The problem here is a mixed surface. A greasy patch lies beside several positively charged side chains, with a single acid among them and a loop whose backbone is open to hydrogen bonding. A binder has to fill the patch, answer the charge, and follow the loop. The target is the bacterial small ribosomal subunit protein uS8, a component of the ribosome's small subunit: MYIDLLTKIKNAQAVGKKVLKTRFSRIDKTIADILVRQEFIESTEIKGRPSKRFIFINLRGNRDIEACEFISKPSVHQYAGYKELRSVKGGHGTLIVSTPKGIMTAVEAKREKVGGELLFKIW

The binder is a nanobody, and we start from this sequence: QVQLVESGGGLVQSGDSLRLSCTASGRISSFALMGWYRQAPGKRRELVADIFFSGSIDYADSVKGRFTISRDNTKDTVYLQMNSLKPEDTAVYYCNAWRFIGNLNYWGKGTQVTVSS

Backbone model:
């Protein structure tokens, strides 16, 4: 679950770790790539054998994760159409949305005219 | 529904090149991950290469340096350039596309690649 990934990254950054190693999943890699694009982490690399792969996350981004607010939870899923995303901000955060066109920021989703499930805010 | 259409397979000689392509049809586009798998007779289907929407790529060790994967996100199309082909590359090559929402996998019907010595 990507919630565990976000917690691991936040905790590792808080104690000044430079690299985080975590088990590979397509979900986690997809989220990590978004965090790279949003400059919360520097880069990622997949290593290991095909049957036992890992994601190596270089944590020195331009922005440390200060906080996460999880919006969709295992028992509660929240959705928004792209027109409703225009009111999303907070001044401090980036909203991540799962859309039919991929996982992206709310700004990107609005530009692509797609809505989706609201996953989390991060700042 | 989503259909994946592969093309570009065939019979070639050792050392030759082939280029596979796969296009996802349907109204829903933009897969988080697209890739190629292959299956030789009597073997399990194995990953050849994956490419994420972000451009991040993973290759099987056996094809690194010889195969190149790329994608056109605007067309939901993935390509596999296969250079320096060897007889052990002989297999049916399957296109795979994965959607994050719903955790859904889609597979093509496969295209045969045969490399003679």
């Amino acid at each position: 679950m990507y919630i565990d990934l976000l917690t691991k990254i936040k905790n590792a950054q808080a104690v000044g770790k430079k690299v985080l190693k975590t088990r590979f999943s397509r979900i986690d890699k997809t989220i990590a790539d978004i965090l790279v694009r949003q400059e919360f982490i520097e880069s990622t690399e997949i290593k290991g054998r095909p049957s036992k792969r890992f994601i190596f996350i270089n944590l020195r981004g331009n922005r440390d994760i200060e906080a996460c607010e999880f919006i969709s939870k295992p028992s509660v899923h929240q959705y928004a159409g792209y027109k409703e995303l225009r009111s999303v901000k907070g001044g401090h955060g980036t909203l991540i949305v799962s859309t039919p066109k991929g996982i992206m920021t709310a700004v990107e989703a609005k530009r692509e005219k797609v809505g989706g499930e609201l996953l989390f805010k991060i700042w | 529904q989503v259909q994946l259409v592969e093309s570009g397979g065939g019979l070639v000689q050792s050392g030759d090149s082939l280029r596979l392509s796969c296009t996802a049809s349907g109204r829903i586009s933009s897969f988080a991950l697209m890739g190629w798998y292959r299956q030789a007779p009597g073997k399990r289907r194995e990953l050849v290469a994956d490419i994420f929407f972000s451009g991040s790529i993973d290759y099987a060790d056996s094809v690194k340096g010889r195969f190149t994967i790329s994608r056109d996100n605007t067309k939901d199309t993935v390509y596999l350039q296969m250079n320096s082909l060897k007889p052990e590359d002989t297999a049916v090559y399957y296109c795979n596309a994965w959607r994050f929402i719903g955790n859904l996998n889609y597979w093509g019907k496969g295209t045969q690649v045969t490399v003679s010595s």

Both chains are numbered sequentially from their first residue. Nothing here has been tested at the bench; structures and binding effects alike are a model's predictions.

On the target, I27, I103 and L119 form the greasy patch, R26, K29, R53 and K101 supply the charge, and D33 is the acid. In the starting model, binder F100 fills the patch while L33 and W98 lie against R26. N105 hydrogen-bonds to R26, and S30 to the backbone of K101. In CDR2, F52 covers F24 and K29, S54 hydrogen-bonds to D33, S56 does the same to K29, and D58 pairs with R53.

## Mutant 1: F53K + D58N

Both mutations sit in CDR2. F53 only grazes target K101, while D58 rests on I46 and forms a salt bridge with R53. The F53K + D58N mutant is likely to bind the target more avidly than the parent sequence, so both mutations carry forward. K53 still only grazes K101, and N58 gives up the salt bridge for light contact with I46 and R53. Elsewhere, binder L47 now meets P50 and F52 reaches R26. Those gains may help, but the contacts do not really explain the improvement.

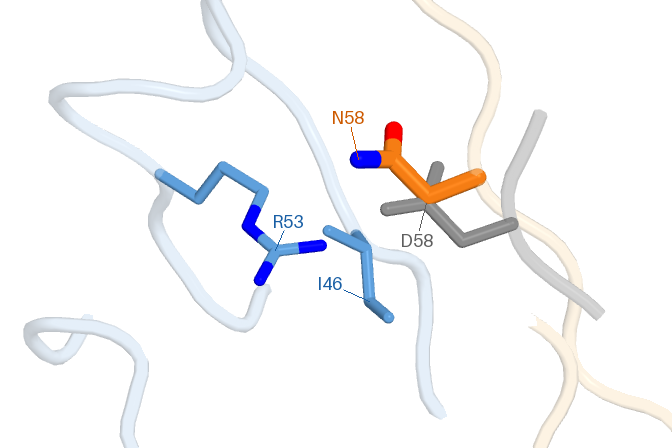
Close-up of D58N beside target I46 and R53, with the old side chain gray, the new one orange and the target's residues blue. The close-ups each come from a single predicted structure, whose polar contacts are dashed; the description keeps to bonds found in a majority of the models.

## Mutant 2: F100Y + I101L

We move to CDR3. F100 is buried against target I27, T30, I31, I103 and L119, and its neighbour I101 touches T99. Against the target, the F100Y + I101L mutant is predicted to perform far worse than the parent sequence, which stays as it was. The model finds no reliable placement for this mutant. Tyrosine brings a polar hydroxyl into a greasy patch, which may be part of the trouble, though I101L could share the blame.

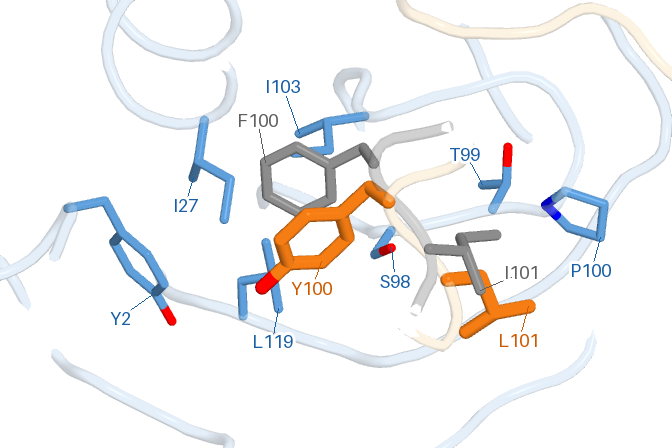
F100Y and I101L, drawn with target Y2, I27, S98, T99, P100, I103 and L119.

## Mutant 3: L33G + N105S

Both residues attend to target R26: L33 in CDR1 lies against it, and N105 in CDR3 hydrogen-bonds to it. Once L33G + N105S is made, the interaction with the target is expected to be severely undermined, and the parent sequence is kept. No trustworthy pose emerges. Glycine has no side chain to cover R26, and serine is shorter than asparagine, so a weakened hold on that arginine is a fair guess.

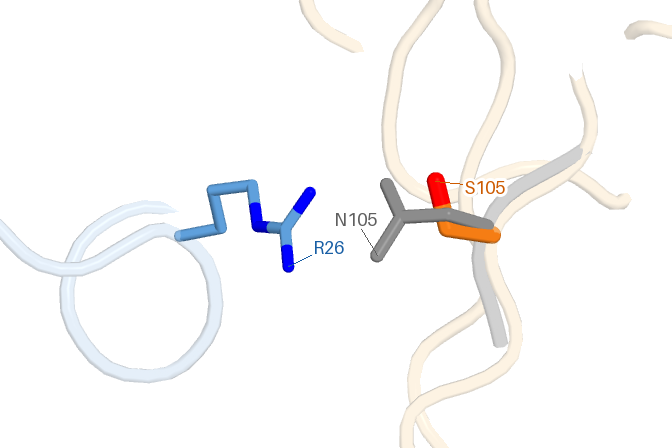
N105S near target R26, with the mutant laid onto the earlier design's pose.

## Mutant 4: S30E + L33I + F100R

S30 hydrogen-bonds to the backbone of target K101 and rests on its side chain. L33 covers R26, and F100 fills the greasy patch. The S30E + L33I + F100R mutant is likely to bind the target far less avidly than the parent sequence, which we retain. Again the model cannot settle the complex. A glutamate near K101 sounds reasonable on charge, but F100R puts a positive charge where the target offers mostly oily side chains, and that is the likelier suspect.

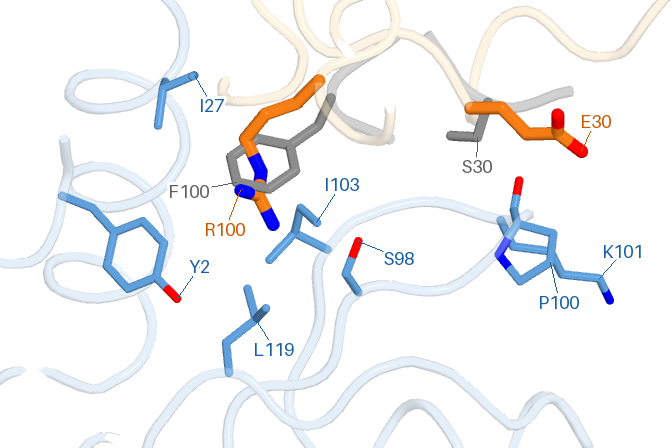
F100R and S30E laid onto the earlier design's pose, with target Y2, I27, S98, P100, K101, I103 and L119.

## Mutant 5: S56G + F100Y

Here F100Y returns with a different partner. S56, in CDR2, hydrogen-bonds to target K29, and F100 still occupies the patch. Against the target, the S56G + F100Y mutant is predicted to perform far worse than the parent sequence, so neither mutation is kept. There is no dependable pose to read. Glycine cannot replace the serine side chain's hydrogen bond, and tyrosine again brings polarity to the patch; either could matter.

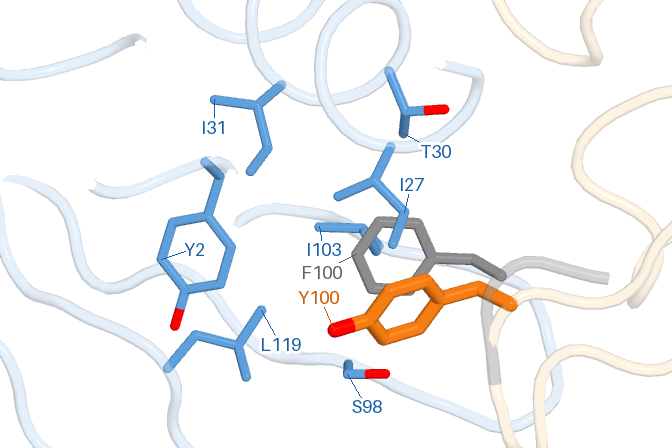
F100Y with target Y2, I27, T30, I31, S98, I103 and L119.

## Mutant 6: L33P + S54A + F100W

L33 covers target R26, S54 both touches and hydrogen-bonds to D33, and F100 sits in the patch. Once L33P + S54A + F100W is made, the interaction with the target is expected to be badly undermined, and the parent sequence stands. The modelled complex is too uncertain to interpret. Tryptophan is greasy enough for the patch but larger than phenylalanine, so size may be the difficulty there. Alanine also removes the hydroxyl that serves D33, and the three effects cannot be separated.

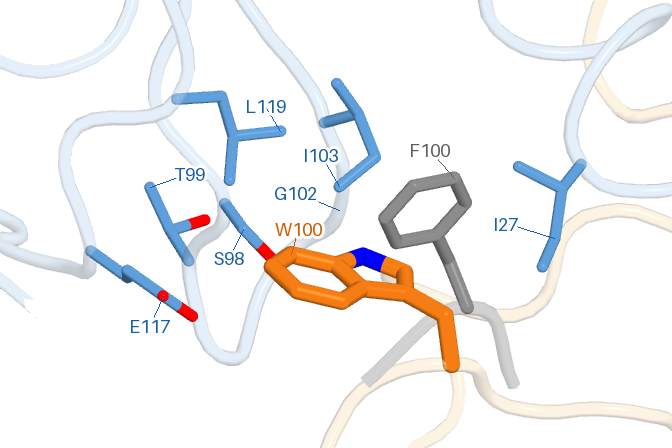
F100W laid onto the earlier design's pose, with target I27, S98, T99, G102, I103, E117 and L119.

## Mutant 7: L33D + S54Y

We replace L33, which lies on target R26, with an acid, and S54, the partner of D33, with a bulky aromatic. The L33D + S54Y mutant is likely to bind the target less avidly than the parent sequence, which remains our reference. This time there is a pose. D33 of the binder does gain a salt bridge with target R26, and binder N96 adds a hydrogen bond to the same arginine. But Y54 turns to R37, leaving the target's own D33 without its hydrogen bond, and L47 loses P50. The likely lesson is that one new charge pair does not cover those losses.

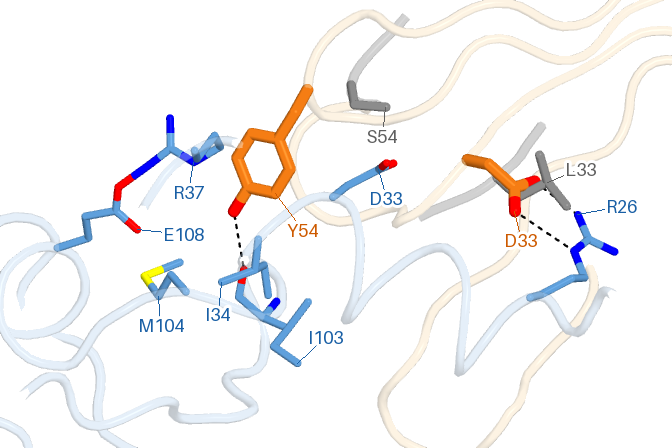
S54Y and L33D with target R26, D33, I34, R37, I103, M104 and E108.

## Mutant 8: S54R + F100N + N105Y

S54 hydrogen-bonds to target D33, F100 fills the patch, and N105 hydrogen-bonds to R26. Against the target, the S54R + F100N + N105Y mutant is predicted to perform far worse than the parent sequence, and all three mutations are dropped. The model offers no firm pose. Arginine could in principle answer the acid D33, but asparagine is small and polar where F100 was large and greasy, which probably leaves the patch poorly filled.

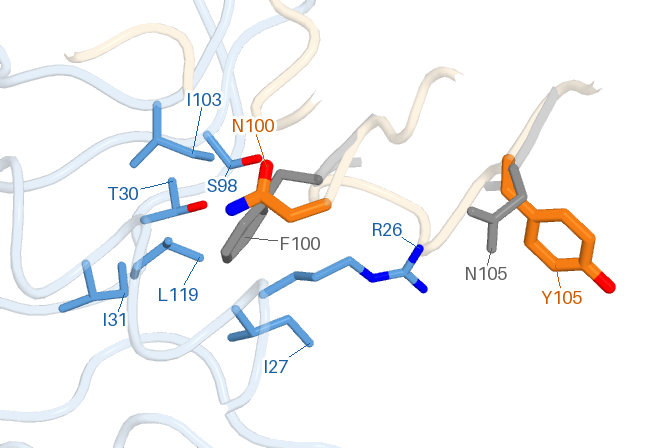
F100N and N105Y laid onto the earlier design's pose, with target R26, I27, T30, I31, S98, I103 and L119.

## Mutant 9: D50E + N58Y

Back to CDR2. D50 forms a salt bridge with target R53, and N58, introduced earlier, only brushes I46 and R53. Once D50E + N58Y is made, the interaction with the target is expected to be greatly strengthened, and both mutations join the parent sequence. E50 now bridges both R26 and R53. Y58 covers I46, P50 and R53 and hydrogen-bonds to the backbone of G48, while F52 lets go of R26. The longer acid probably helps by reaching two arginines, but the pair was tested together, so we cannot divide the credit.

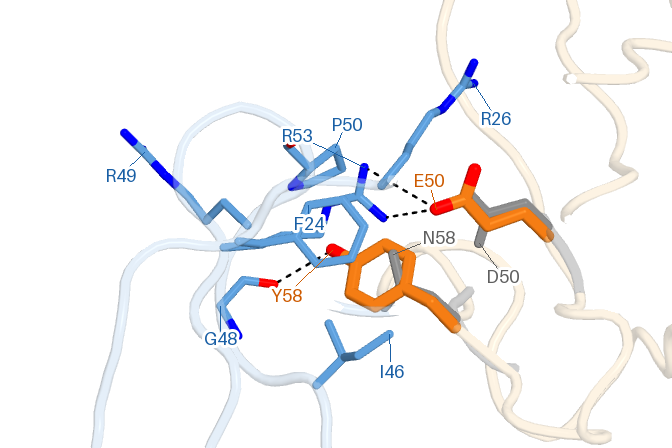
N58Y and D50E with target F24, R26, I46, G48, R49, P50 and R53.

## Mutant 10: L33F + F52Y + Y58N

L33 lies on target R26, F52 covers F24 and K29, and Y58 holds I46, P50, R53 and the G48 backbone. The L33F + F52Y + Y58N mutant is likely to bind the target far less avidly than the parent sequence, which is unchanged. No reliable pose comes back, so the contacts cannot tell us which mutation does the harm. F52Y adds a hydroxyl to a residue resting partly on greasy F24, and Y58N gives up an aromatic ring; both are candidates.

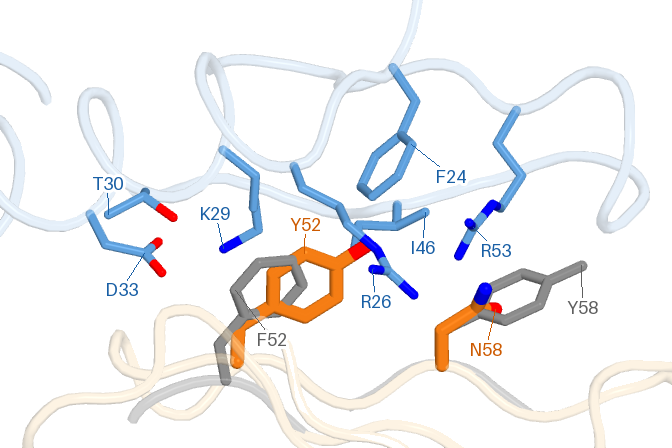
F52Y and Y58N laid onto the earlier design's pose, with target F24, R26, K29, T30, D33, I46 and R53.

## Mutant 11: A32D + L33F

Two neighbours in CDR1 change. A32 just grazes target T30, and L33 lies on R26. Against the target, the A32D + L33F mutant is predicted to perform worse than the parent sequence, so the mutations are not carried forward. Yet the visible contacts look sound: D32 sits more firmly on T30, F33 keeps R26, and F100 gains S98. Nothing in them explains the decline.

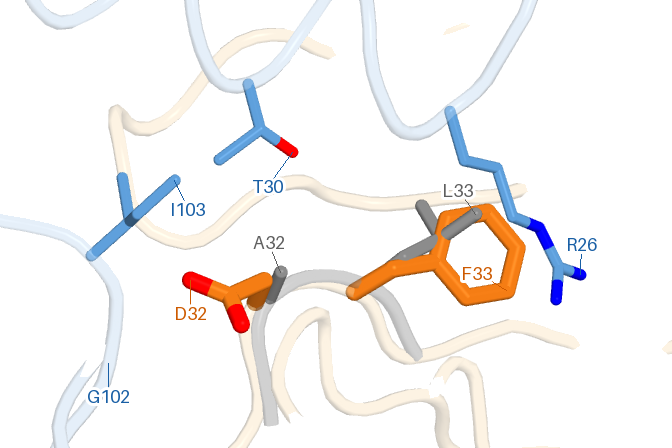
A32D and L33F with target R26, T30, G102 and I103.

## Mutant 12: K53H + Y58W

In the current parent sequence, K53 hydrogen-bonds to the backbone of target K101, and Y58 holds I46, P50, R53 and the G48 backbone. Once K53H + Y58W is made, the interaction with the target is expected to be undermined, and the parent sequence stays. H53 has no steady contact. W58 keeps the side-chain contacts but loses the hydrogen bond to G48, and L47 lets go of P50, though F100 gains S98. Losing two hydrogen bonds to the target's backbone is the plausible cause.

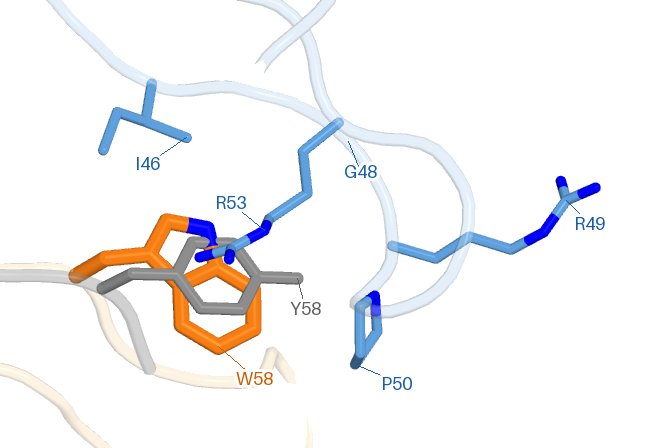
Y58W with target I46, G48, R49, P50 and R53.

## Mutant 13: E50D + Y58D + W98F

E50 bridges target R26 and R53, Y58 covers the I46 to R53 stretch, and W98 in CDR3 lies on R26 and I27. The E50D + Y58D + W98F mutant is likely to bind the target far less avidly than the parent sequence, and nothing is adopted. The pose is unresolved. Aspartate is shorter than glutamate and phenylalanine smaller than tryptophan, so reach and coverage may both suffer, but the mutations are not separable.

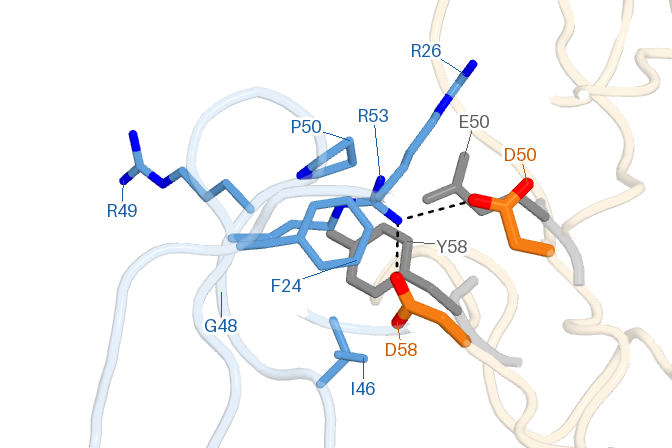
Y58D and E50D with target F24, R26, I46, G48, R49, P50 and R53.

## Mutant 14: L33A + Y58D + I101L

L33 covers target R26, Y58 holds I46, P50, R53 and the G48 backbone, and I101 lightly touches S98. Against the target, the L33A + Y58D + I101L mutant is predicted to perform far worse than the parent sequence, which we keep. A33 makes no steady contact. D58 pairs with R53, but E50 loses its own bridge to that residue, and L47 loses P50. L101 still touches only lightly, and F52 regains R26. One salt bridge seems to have been traded for another, while the coverage from L33 and Y58 shrinks.

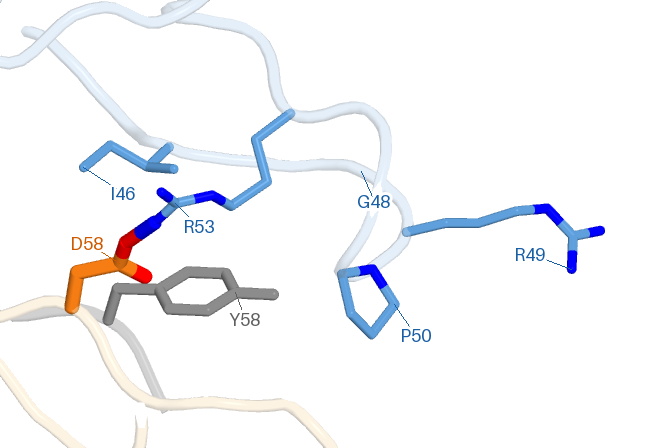
Y58D with target I46, G48, R49, P50 and R53.

## Mutant 15: F52L + Y58L

Two CDR2 aromatics become leucine: F52, which covers target F24 and K29, and Y58, which holds I46, P50, R53 and the G48 backbone. Once F52L + Y58L is made, the interaction with the target is expected to be severely undermined, so both aromatics stay. The model gives no settled pose. Leucine is greasy but smaller and not aromatic, and at 58 it cannot make tyrosine's hydrogen bond, so lost coverage is a reasonable inference.

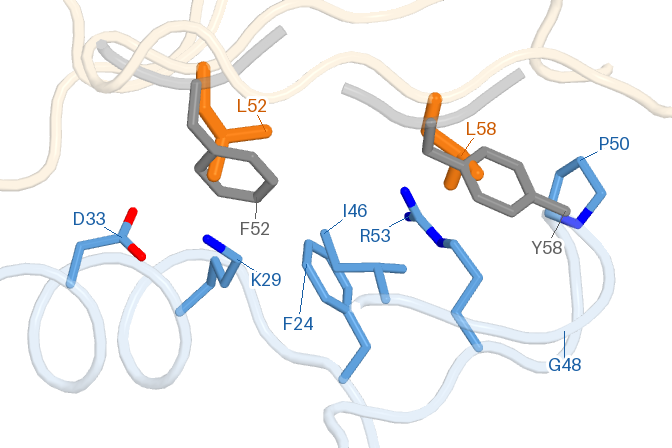
F52L and Y58L with target F24, K29, D33, I46, G48, P50 and R53.

## Mutant 16: A32D + L33F + Y58N

The CDR1 pair returns, now with Y58N. A32 grazes target T30, L33 lies on R26, and Y58 has its contacts around I46 and G48. The A32D + L33F + Y58N mutant is likely to bind the target more avidly than the parent sequence, and all three mutations carry forward. D32 meets T30 and G102 and hydrogen-bonds to the backbone of I103. F33 stays on R26, and the backbone of S30 now bonds to that of G102. R99 reaches P100 and F100 reaches S98. In exchange, N58 keeps only I46, L47 loses P50, and F100 leaves T30 and I31. Since the CDR1 pair alone was predicted to weaken binding, Y58N makes the difference in this setting, perhaps because a smaller residue lets the loops settle differently.

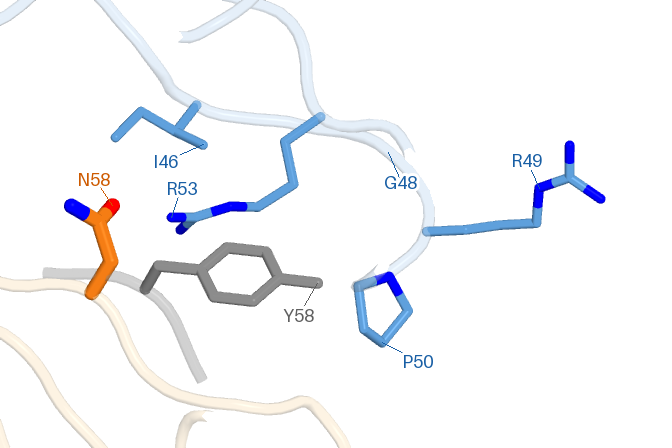
Y58N with target I46, G48, R49, P50 and R53.

## Mutant 17: S30D + F33A

S30 rests on target K101 and shares a backbone hydrogen bond with G102, while F33 lies on R26. Against the target, the S30D + F33A mutant is predicted to perform worse than the parent sequence, which remains in place. D30 still touches K101 but loses the G102 bond, and A33 barely reaches R26. W98 and F100 gain T30, and R99 swaps its P100 packing for a hydrogen bond to that residue's backbone. Alanine is probably too small to cover the arginine, though S30D may contribute.

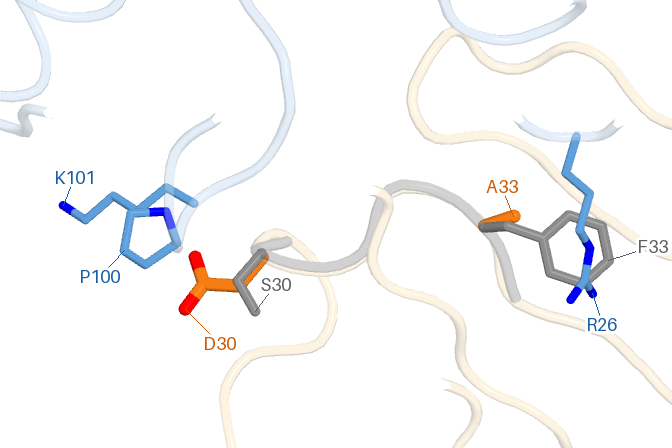
S30D and F33A with target R26, P100 and K101.

## What this target wants from a binder

The best design overall is the mutant 16 sequence, which differs from the start by A32D, L33F, D50E, F53K and D58N and is predicted to bind far more strongly: QVQLVESGGGLVQSGDSLRLSCTASGRISSFDFMGWYRQAPGKRRELVAEIFKSGSINYADSVKGRFTISRDNTKDTVYLQMNSLKPEDTAVYYCNAWRFIGNLNYWGKGTQVTVSS

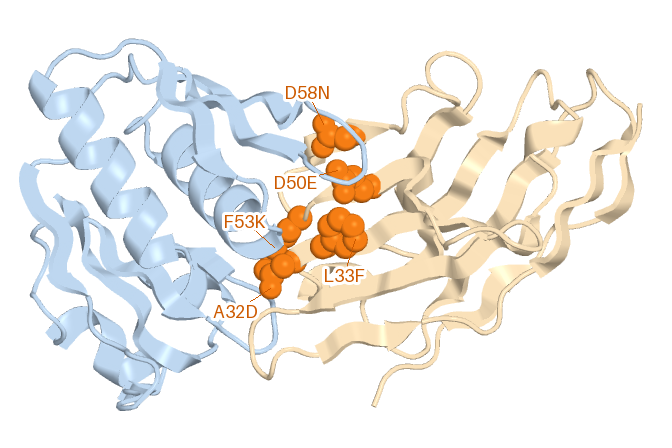
The whole final complex, target pale blue and binder pale orange, with the side chains that differ from the start as orange spheres.

The predictions favor keeping phenylalanine at 100, against target I27, I103 and L119. Tyrosine, tryptophan, arginine and asparagine all coincide with large predicted losses there, though always alongside other mutations. Around R26 and R53, they favor a glutamate at 50, a broad aromatic at 98, and phenylalanine at 33 when D32 and N58 accompany it. Small residues at 33 do poorly in every combination tried.

In the rest of CDR2, the predictions favor phenylalanine at 52 over F24 and K29, lysine at 53 for the K101 backbone, and small hydroxyl-bearing serines at 54 and 56 for D33 and K29. Position 58 depends on its surroundings: tyrosine arrives with one gain, yet asparagine suits the final CDR1 better. Along the loop from T99 to I103, they favor serine at 30 and aspartate at 32, which work largely through the target's backbone.

What to avoid is polarity or charge in the greasy patch, lost bulk over R26, and the assumption that a new salt bridge pays for lost contacts. Most of these mutations were tested in company, so each preference is a lead to test, not a rule.